Q: The target is a VOC family protein from Alphaproteobacteria bacterium: MPSEIRHIVFSGAEIASAVREYRRNAGRPLPNGSLRRVDIGTNSGSVRVSLEIAPDNGISTATFDVGSAEITEALVAYCGAHNVPLPAAGAKSLQRFGDSVLLIVALNVTGSGWPLSAGLARATQPKQMPAAAD

The starting design is a 78-residue minibinder: DLILSEEEYNRLRKELLEALLEELGIEEDEISAKPYIWVRENDDGSIDYYLWARVDGENYYARKAKDGDVIEVFKYEN

Co-folded model of the target and the binder:
């Protein structure tokens, strides 16, 4: 049975925006202010994010830790709000990805692939790259 | 198994996105939603790569076989 893995990479800035939107909609807004730093790390194998915010009306910064479950929900909501289609089905997981986070959605193709239709675009020429030489 | 490394992802994204932009005759800032990559394993074990992008309310893909050089650009029809 065919399978499909979708790879969606989110920068620290996008994660911060997603978490801000998510918490605002849940009635738990982060303070207004400048995003000073986004630290992406792991705790016991799970992605965690730390947001450092300098409030508009404050002198000192505040740090907010966000666990993988909330990050995942925030990113899914972010995709919906920003017209990035995700299937309702599919197992979702996070990995660190350089200075970013990778959202992985794993699913079976028969239940979640986009259909191609008649009138498909024609093939384009690839970049001129050397073929693997023997 | 089907999860791309950072290097593989970056290489594929650049290659597929450039082909999609060239075929459509557009610039990257005309893409209206964050593009992302699919990796699909077919029943015969072959692997295809897709990049999805949304332009002016329409969905497009760039497709490349793992072992191939040809990139095909498709429009999703409703």
């Amino acid at each position: 049975m065919p399978s499909e893995i979708r790879h969606i990479v989110f920068s620290g800035a996008e994660i911060a925006s997603a978490v801000r939107e998510y918490r605002r909609n849940a009635g738990r807004p982060l303070p207004n202010g400048s995003l000073r730093r986004v630290d992406i790390g792991t705790n016991s194998g799970s992605v965690r994010v730390s947001l450092e915010i300098a409030p508009d009306n404050g002198i000192s910064t505040a740090t907010f830790d966000v666990g993988s479950a909330e990050i995942t929900e925030a990113l899914v909501a972010y995709c919906g709000a920003h017209n990035v289609p995700l299937p309702a089905a599919g197992a979702k997981s996070l990995q660190r990805f350089g200075d970013s986070v990778l959202l992985i959605v794993a699913l079976n193709v028969t239940g979640s692939g986009w259909p191609l239709s008649a009138g498909l675009a024609r093939a384009t020429q690839p970049k001129q790259m050397p073929a693997a030489a023997d | 198994d089907l999860i791309l490394s950072e290097e593989e992802y970056n290489r594929l994204r650049k290659e597929l996105l450039e082909a999609l932009l060239e075929e459509l005759g557009i610039e990257e800032d005309e893409i209206s939603a964050k593009p992302y990559i699919w990796v699909r394993e077919n029943d015969d074990g072959s692997i295809d790569y897709y990049l999805w992008a949304r332009v002016d309310g329409e969905n497009y893909y760039a497709r490349k076989a793992k072992d191939g050089d040809v990139i095909e650009v498709f429009k999703y029809e409703n």

How does it sit on the target?

A: All structures and outcomes here are computed predictions, untested by experiment. The binder's first strand pairs with a target strand, with backbone hydrogen bonds from Ile37, Val39 and Glu41 to target His7, Ile5 and Ser3. Binder Leu4 and Tyr9 also rest against target His7, while binder Tyr36 lies among target Arg6, Ile8 and Val84. Binder Lys34 and Arg40 form salt bridges with target Glu14 and Glu4.

Q: Tell me whether the binder variant Leu4Asn/Tyr36Glu gains or loses affinity.

A: It loses a great deal of predicted affinity. No reliable pose emerges, so the new contacts are unknown. Both substitutions replace large packing side chains with smaller polar ones, which may strip cover from target His7, Ile8 and Val84.

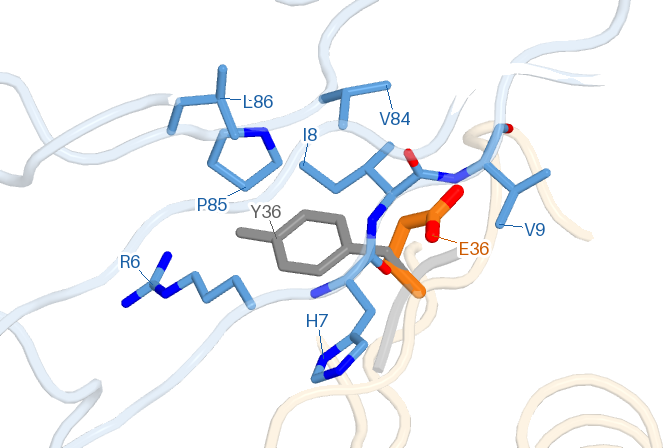
Tyr36Glu is overlaid on the earlier pose, with the old side chain gray, the new one orange, and target residues including Arg6, Ile8 and Val84 blue. Throughout, dashed lines are the polar contacts of just the one model drawn; the discussion ignores those that don't recur across predictions.

Q: What's the likely effect of Leu4Gln/Asn42His/Val70Ala?

A: Likely a large loss in binding. Binder Leu4, in the opening loop, both packs against and hydrogen-bonds to target His7; glutamine does neither. The binder shifts, and its Leu2 and Ile3 leave target Ser3 and Ile104. The other substituted positions only graze the target, making position 4 the main suspect.

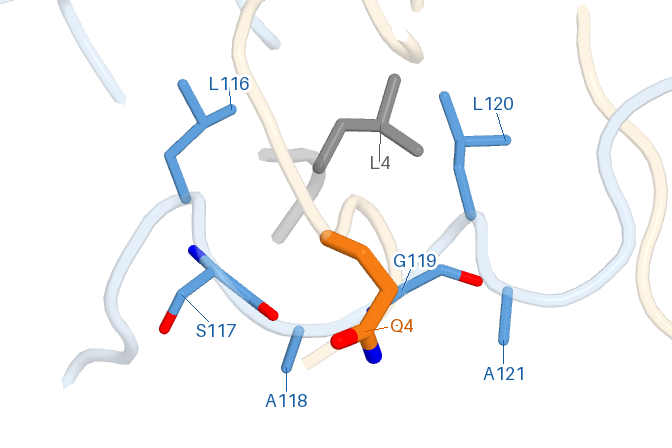
Leu4Gln is shown in the variant's pose with target Leu116 through Ala121.

Q: Indicate whether Glu23Gln/Tyr36Phe/Glu41Thr raises, lowers or preserves binding.

A: It is predicted to preserve it, and the starting design remains the incumbent, the best so far. Binder Phe36 gives up tyrosine's hydrogen bonds but still fits against target Arg6, Ile8, Val84 and Pro85, suggesting the ring matters more than the hydroxyl. Binder Thr41 keeps the backbone pairing, and position 23 is peripheral.

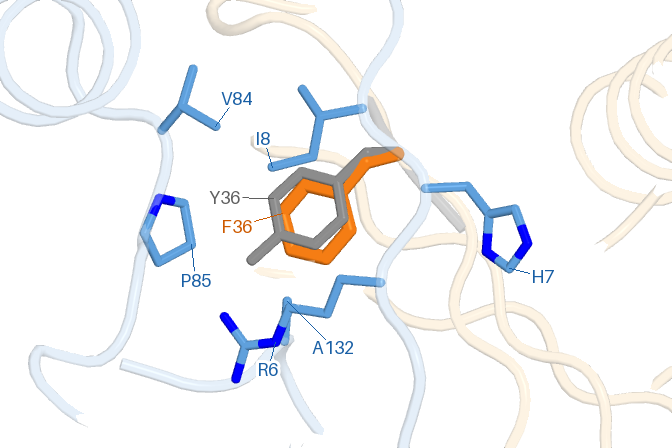
Tyr36Phe is shown among target Arg6, Ile8, Val84 and Pro85.

Q: Does Leu4Phe/Glu77Asn gain or lose affinity?

A: Modelled affinity falls steeply. Binder Phe4 still touches target His7 but loses the backbone hydrogen bond, perhaps because the bulkier ring displaces the loop. Binder Asn77 gives up only faint contacts.

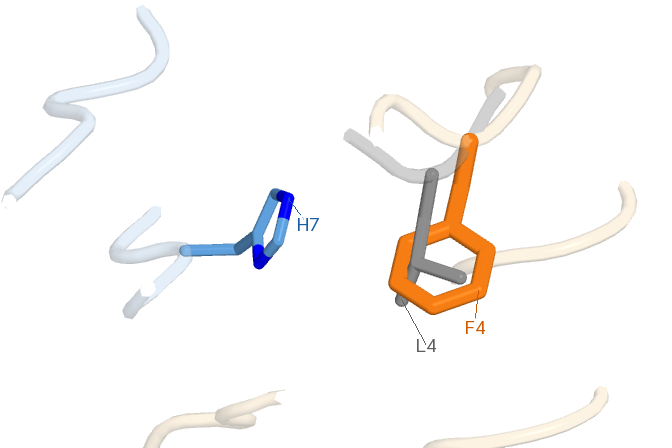
Leu4Phe is shown beside target His7.

Q: What's the likely effect of Lys34Val/Phe74Arg?

A: Likely no real change. Binder Val34 gives up lysine's salt bridge to target Glu14 and hydrogen bond to target Val9, so these appear dispensable. Binder position 74 trades target Leu120 for Ala132 as the pose moves.

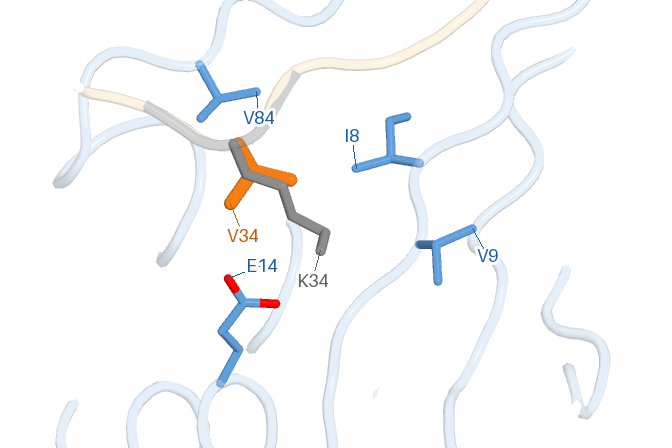
Lys34Val is shown with target Ile8, Val9, Glu14 and Val84.

Q: Does Leu4Ile/Lys34Ser/Glu77Ser raise, lower or preserve binding?

A: It lowers predicted binding. Binder Ile4 keeps both interactions with target His7, but Ser34 loses lysine's polar bonds and its packing against target Ile8 and Phe10. Binder Ser77 has no lasting contact, and Phe74 leaves target Leu120. Lost nonpolar contact may be the cost.

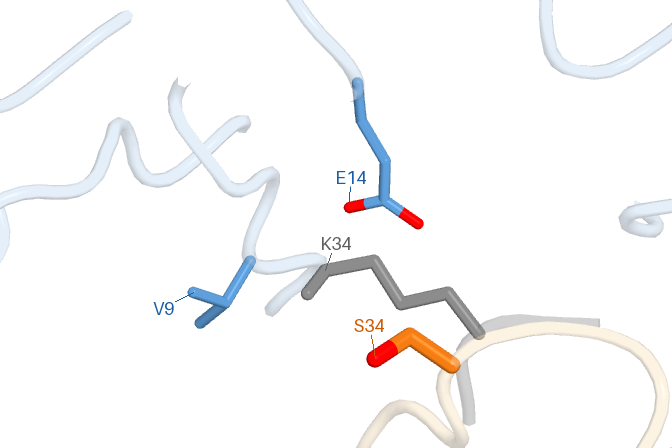
Lys34Ser is shown with target Val9 and Glu14.

Q: Tell me whether Tyr9Phe/Lys34Val/Trp38Asp gains or loses affinity.

A: It gains predicted affinity and becomes the incumbent, carrying all three substitutions forward. On the binder's first strand, Asp38 forms a salt bridge with target Arg6, where tryptophan only packed, although it sits near the like-charged target Glu4. Binder Val34 nestles against target Ile8 and Val84, and Phe9 keeps tyrosine's contacts. The new charge pair is a plausible cause, but it is not isolated.

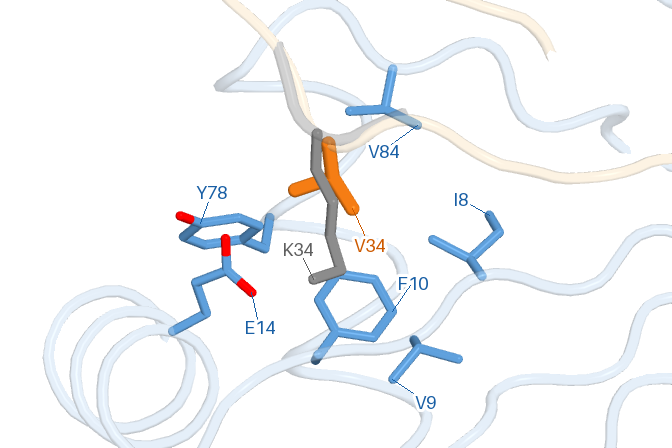
Lys34Val is shown with target Ile8, Phe10, Glu14 and Val84.

Q: What's the likely effect of Ile3Leu/Arg54Phe?

A: Likely a gain in binding, and both substitutions join the incumbent. Binder Leu3 reaches target Ile5 as well as Ile104, extending a hydrophobic contact. On the binder's second strand, Phe54 lies against target Asn83 as arginine did, but with no charge to bury. Either could contribute.

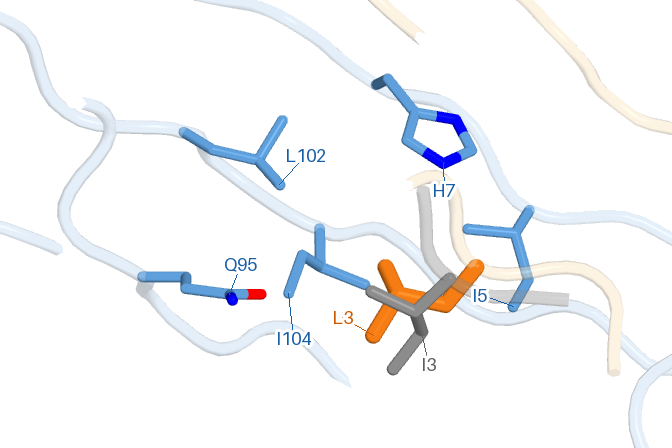
Ile3Leu is shown with target Ile5, Leu102 and Ile104.

Q: Indicate whether Val34Ser/Tyr50Asn/Tyr76Leu raises, lowers or preserves binding.

A: It lowers computed binding. Binder Ser34 lets go of target Val84, and Asn50 loses the ring's contacts with target Trp114 and Leu120. Binder position 76 moves from target Gly119 to Leu120. The two small polar residues probably cover these greasy surfaces poorly.

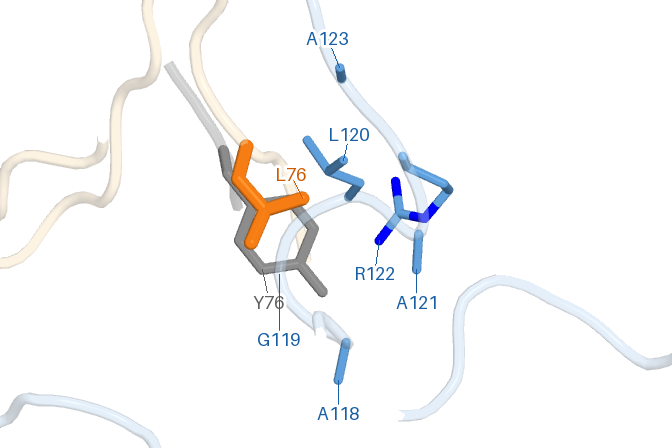
Tyr76Leu is shown with target Ala118 through Ala123.

Q: Does Leu3Phe/Tyr36Leu/Val70Phe gain or lose affinity?

A: It is expected to lose heavily, and it has no dependable placement. Leucine may be a poor replacement for the flat ring against target Arg6 and Pro85, or binder Phe3 may crowd target Ile5 and Ile104. Binder Val70 has no stable contact to lose.

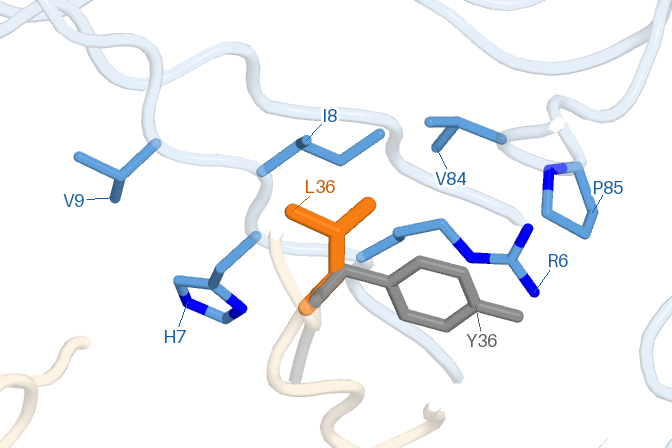
Tyr36Leu is overlaid on the earlier pose beside target Arg6, Ile8, Val84 and Pro85.

Q: What's the likely effect of Val70Ser/Glu72Asp?

A: Likely a loss in binding. These positions on the binder's fourth strand offer only Glu72's brush with target Gln128, which disappears. Serine and aspartate favor strands less, so the effect may be indirect: the pose moves, binder Trp52 leaves target Val84 and Pro85, and binder Tyr36 loses its hydrogen bond to target Arg6.

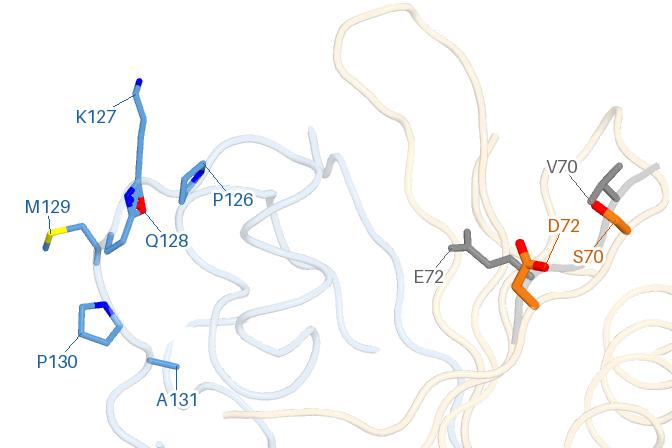
Val70Ser/Glu72Asp is shown with target Pro126 through Ala131.

Q: Does Glu23Ala/Asp38Thr/Asp43Ser raise, lower or preserve binding?

A: It lowers modelled binding. Binder Thr38 still touches target Glu4 but loses both packing and the salt bridge with target Arg6. The other two positions surrender only glancing contacts, which supports a role for that charge pair.

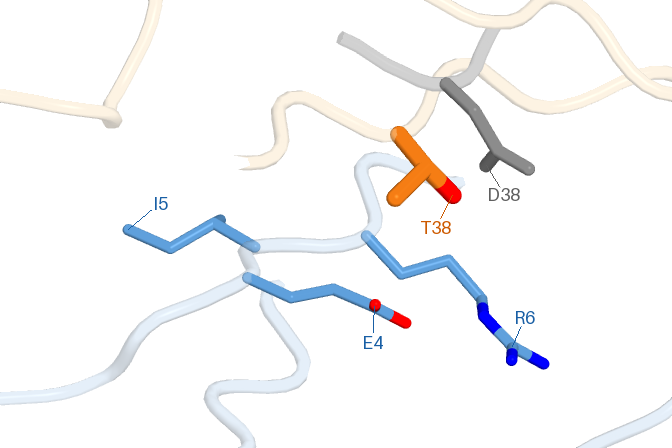
Asp38Thr is shown with target Glu4, Ile5 and Arg6.

Q: Tell me whether Ser5Ile/Glu72Ser/Tyr76Phe gains or loses affinity.

A: Predicted affinity drops sharply. Binder position 76 leaves target Gly119, while positions 5 and 72 lose light contacts with target Phe97 and Gln128. The binder shifts and its Trp52 disengages again. These modest changes do not readily explain so large a loss.

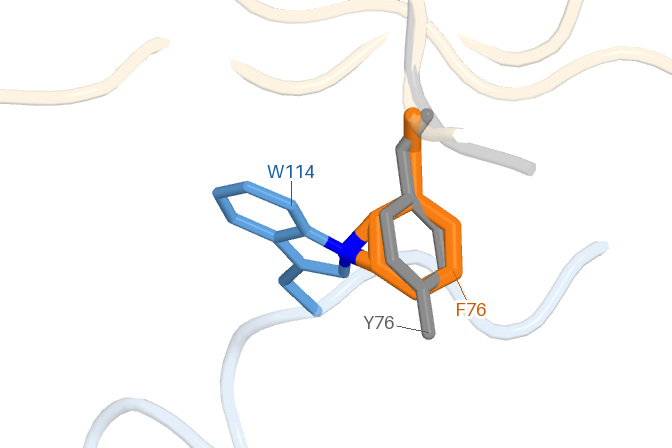
Tyr76Phe is shown in the variant's pose with target Trp114.

Q: What's the likely effect of Glu15Leu/Glu23Lys/Arg40Lys?

A: Likely no real change, so the incumbent stays. Binder Lys40 keeps the salt bridge to target Glu4, exchanging contact with target Trp114 for a hydrogen bond to the backbone of target Gly111. Either positive side chain seems to serve. Neither new helix residue engages the target.

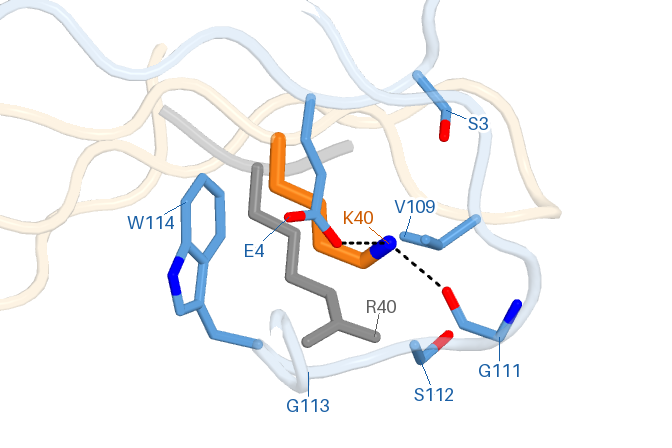
Arg40Lys is shown with target Glu4, Gly111 and Trp114.

Q: Indicate whether Glu6Thr/Tyr36Asp/Tyr76Trp raises, lowers or preserves binding.

A: It greatly lowers predicted binding, leaving no trustworthy pose. Contacts from binder Glu6 and Tyr76 to target Phe97 and Gly119 may matter, but every variant lacking a ring at binder position 36 has had this result. Aspartate probably suits target Ile8 and Val84 poorly.

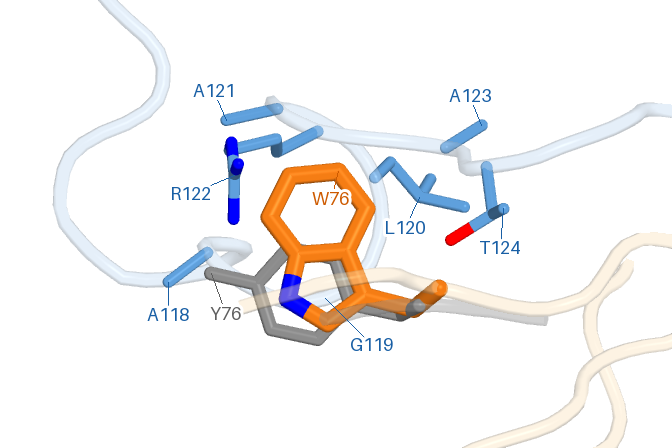
Tyr76Trp is overlaid on the earlier pose beside target Ala118 through Thr124.

Q: Does Ile37Leu/Glu41Ile/Phe74Met gain or lose affinity?

A: It loses much of its computed affinity. Binder Leu37 and Ile41 keep the strand pairing, but Met74 loses the ring's contacts with target Ala123 and Pro126. The binder's opening loop also loosens: Leu2 leaves target Ser3 and Glu4, and Leu4 loses its hydrogen bond to target His7. Pairing alone appears insufficient.

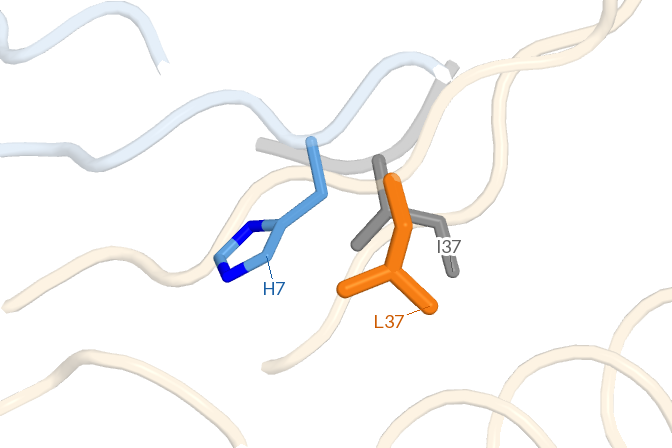
Ile37Leu is shown beside target His7.

Q: What's the likely effect of Ile71Val/Glu77Lys?

A: Likely no real change. Binder position 71 stays clear of the target, and position 77 merely skims target Leu120 instead of Thr124, so the charge reversal seems to have little to act on.

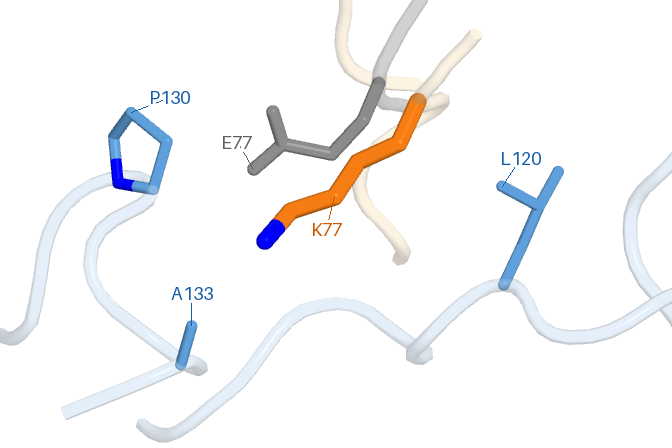
Glu77Lys is shown with target Leu120, Pro130 and Ala133.

Q: Does Glu23Ala/Val34Leu/Pro35Ile raise, lower or preserve binding?

A: It is expected to preserve it, and the incumbent stands. Binder Leu34 reaches target Phe10 and Tyr78 as well as Val84, while binder Ala23 and Ile35 make no lasting contact. Binder Trp52's packing and Tyr36's hydrogen bond disappear, so either the added contacts compensate or those losses matter little.

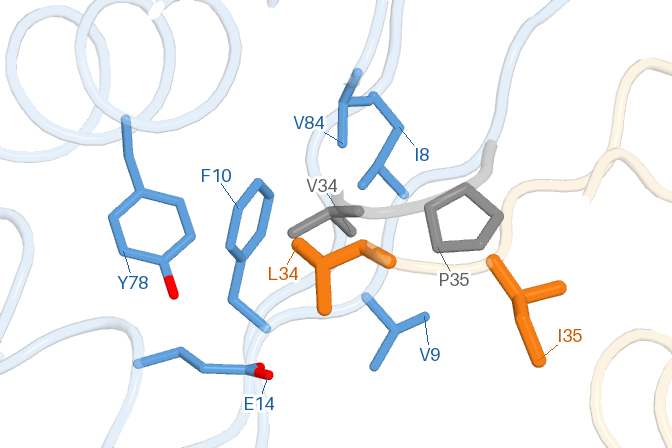
Val34Leu/Pro35Ile is shown with target Ile8, Phe10, Tyr78 and Val84.

Q: Which design is best overall?

A: The one carrying Ile3Leu/Tyr9Phe/Lys34Val/Trp38Asp/Arg54Phe, which has a confidently modelled interface and is predicted to bind far better than the start. Its sequence is: DLLLSEEEFNRLRKELLEALLEELGIEEDEISAVPYIDVRENDDGSIDYYLWAFVDGENYYARKAKDGDVIEVFKYEN

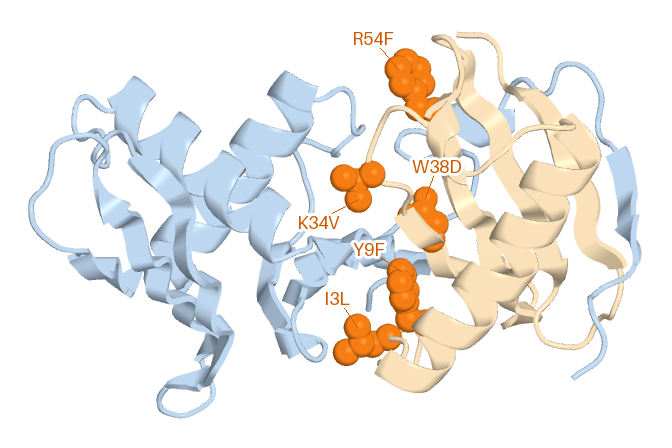
The final complex shows the target in pale blue and the binder in pale orange, with substituted side chains as orange spheres.

Q: What does this target want from a binder?

A: The predictions favor a strand paired with target Ser3, Ile5 and His7 through binder positions 41, 39 and 37. Along it, they favor tyrosine or phenylalanine at 36, aspartate at 38 facing target Arg6, and arginine or lysine at 40 facing target Glu4.

Around that strand they favor hydrophobic cover from the binder: leucines at 3 and 4 against target Ile5, Ile104 and His7, an aromatic ring at 9, and valine or leucine at 34 near target Val84. Binder aromatics at 50, 52, 54 and 74 extend the interface over the target's loops and Leu120.

They disfavor removing the ring at binder position 36, replacing Leu4, and placing small polar residues at 34 or 50. Even lightly contacting positions on the binder's fourth strand deserve care. Because every variant combines substitutions, these preferences for individual positions remain inferences.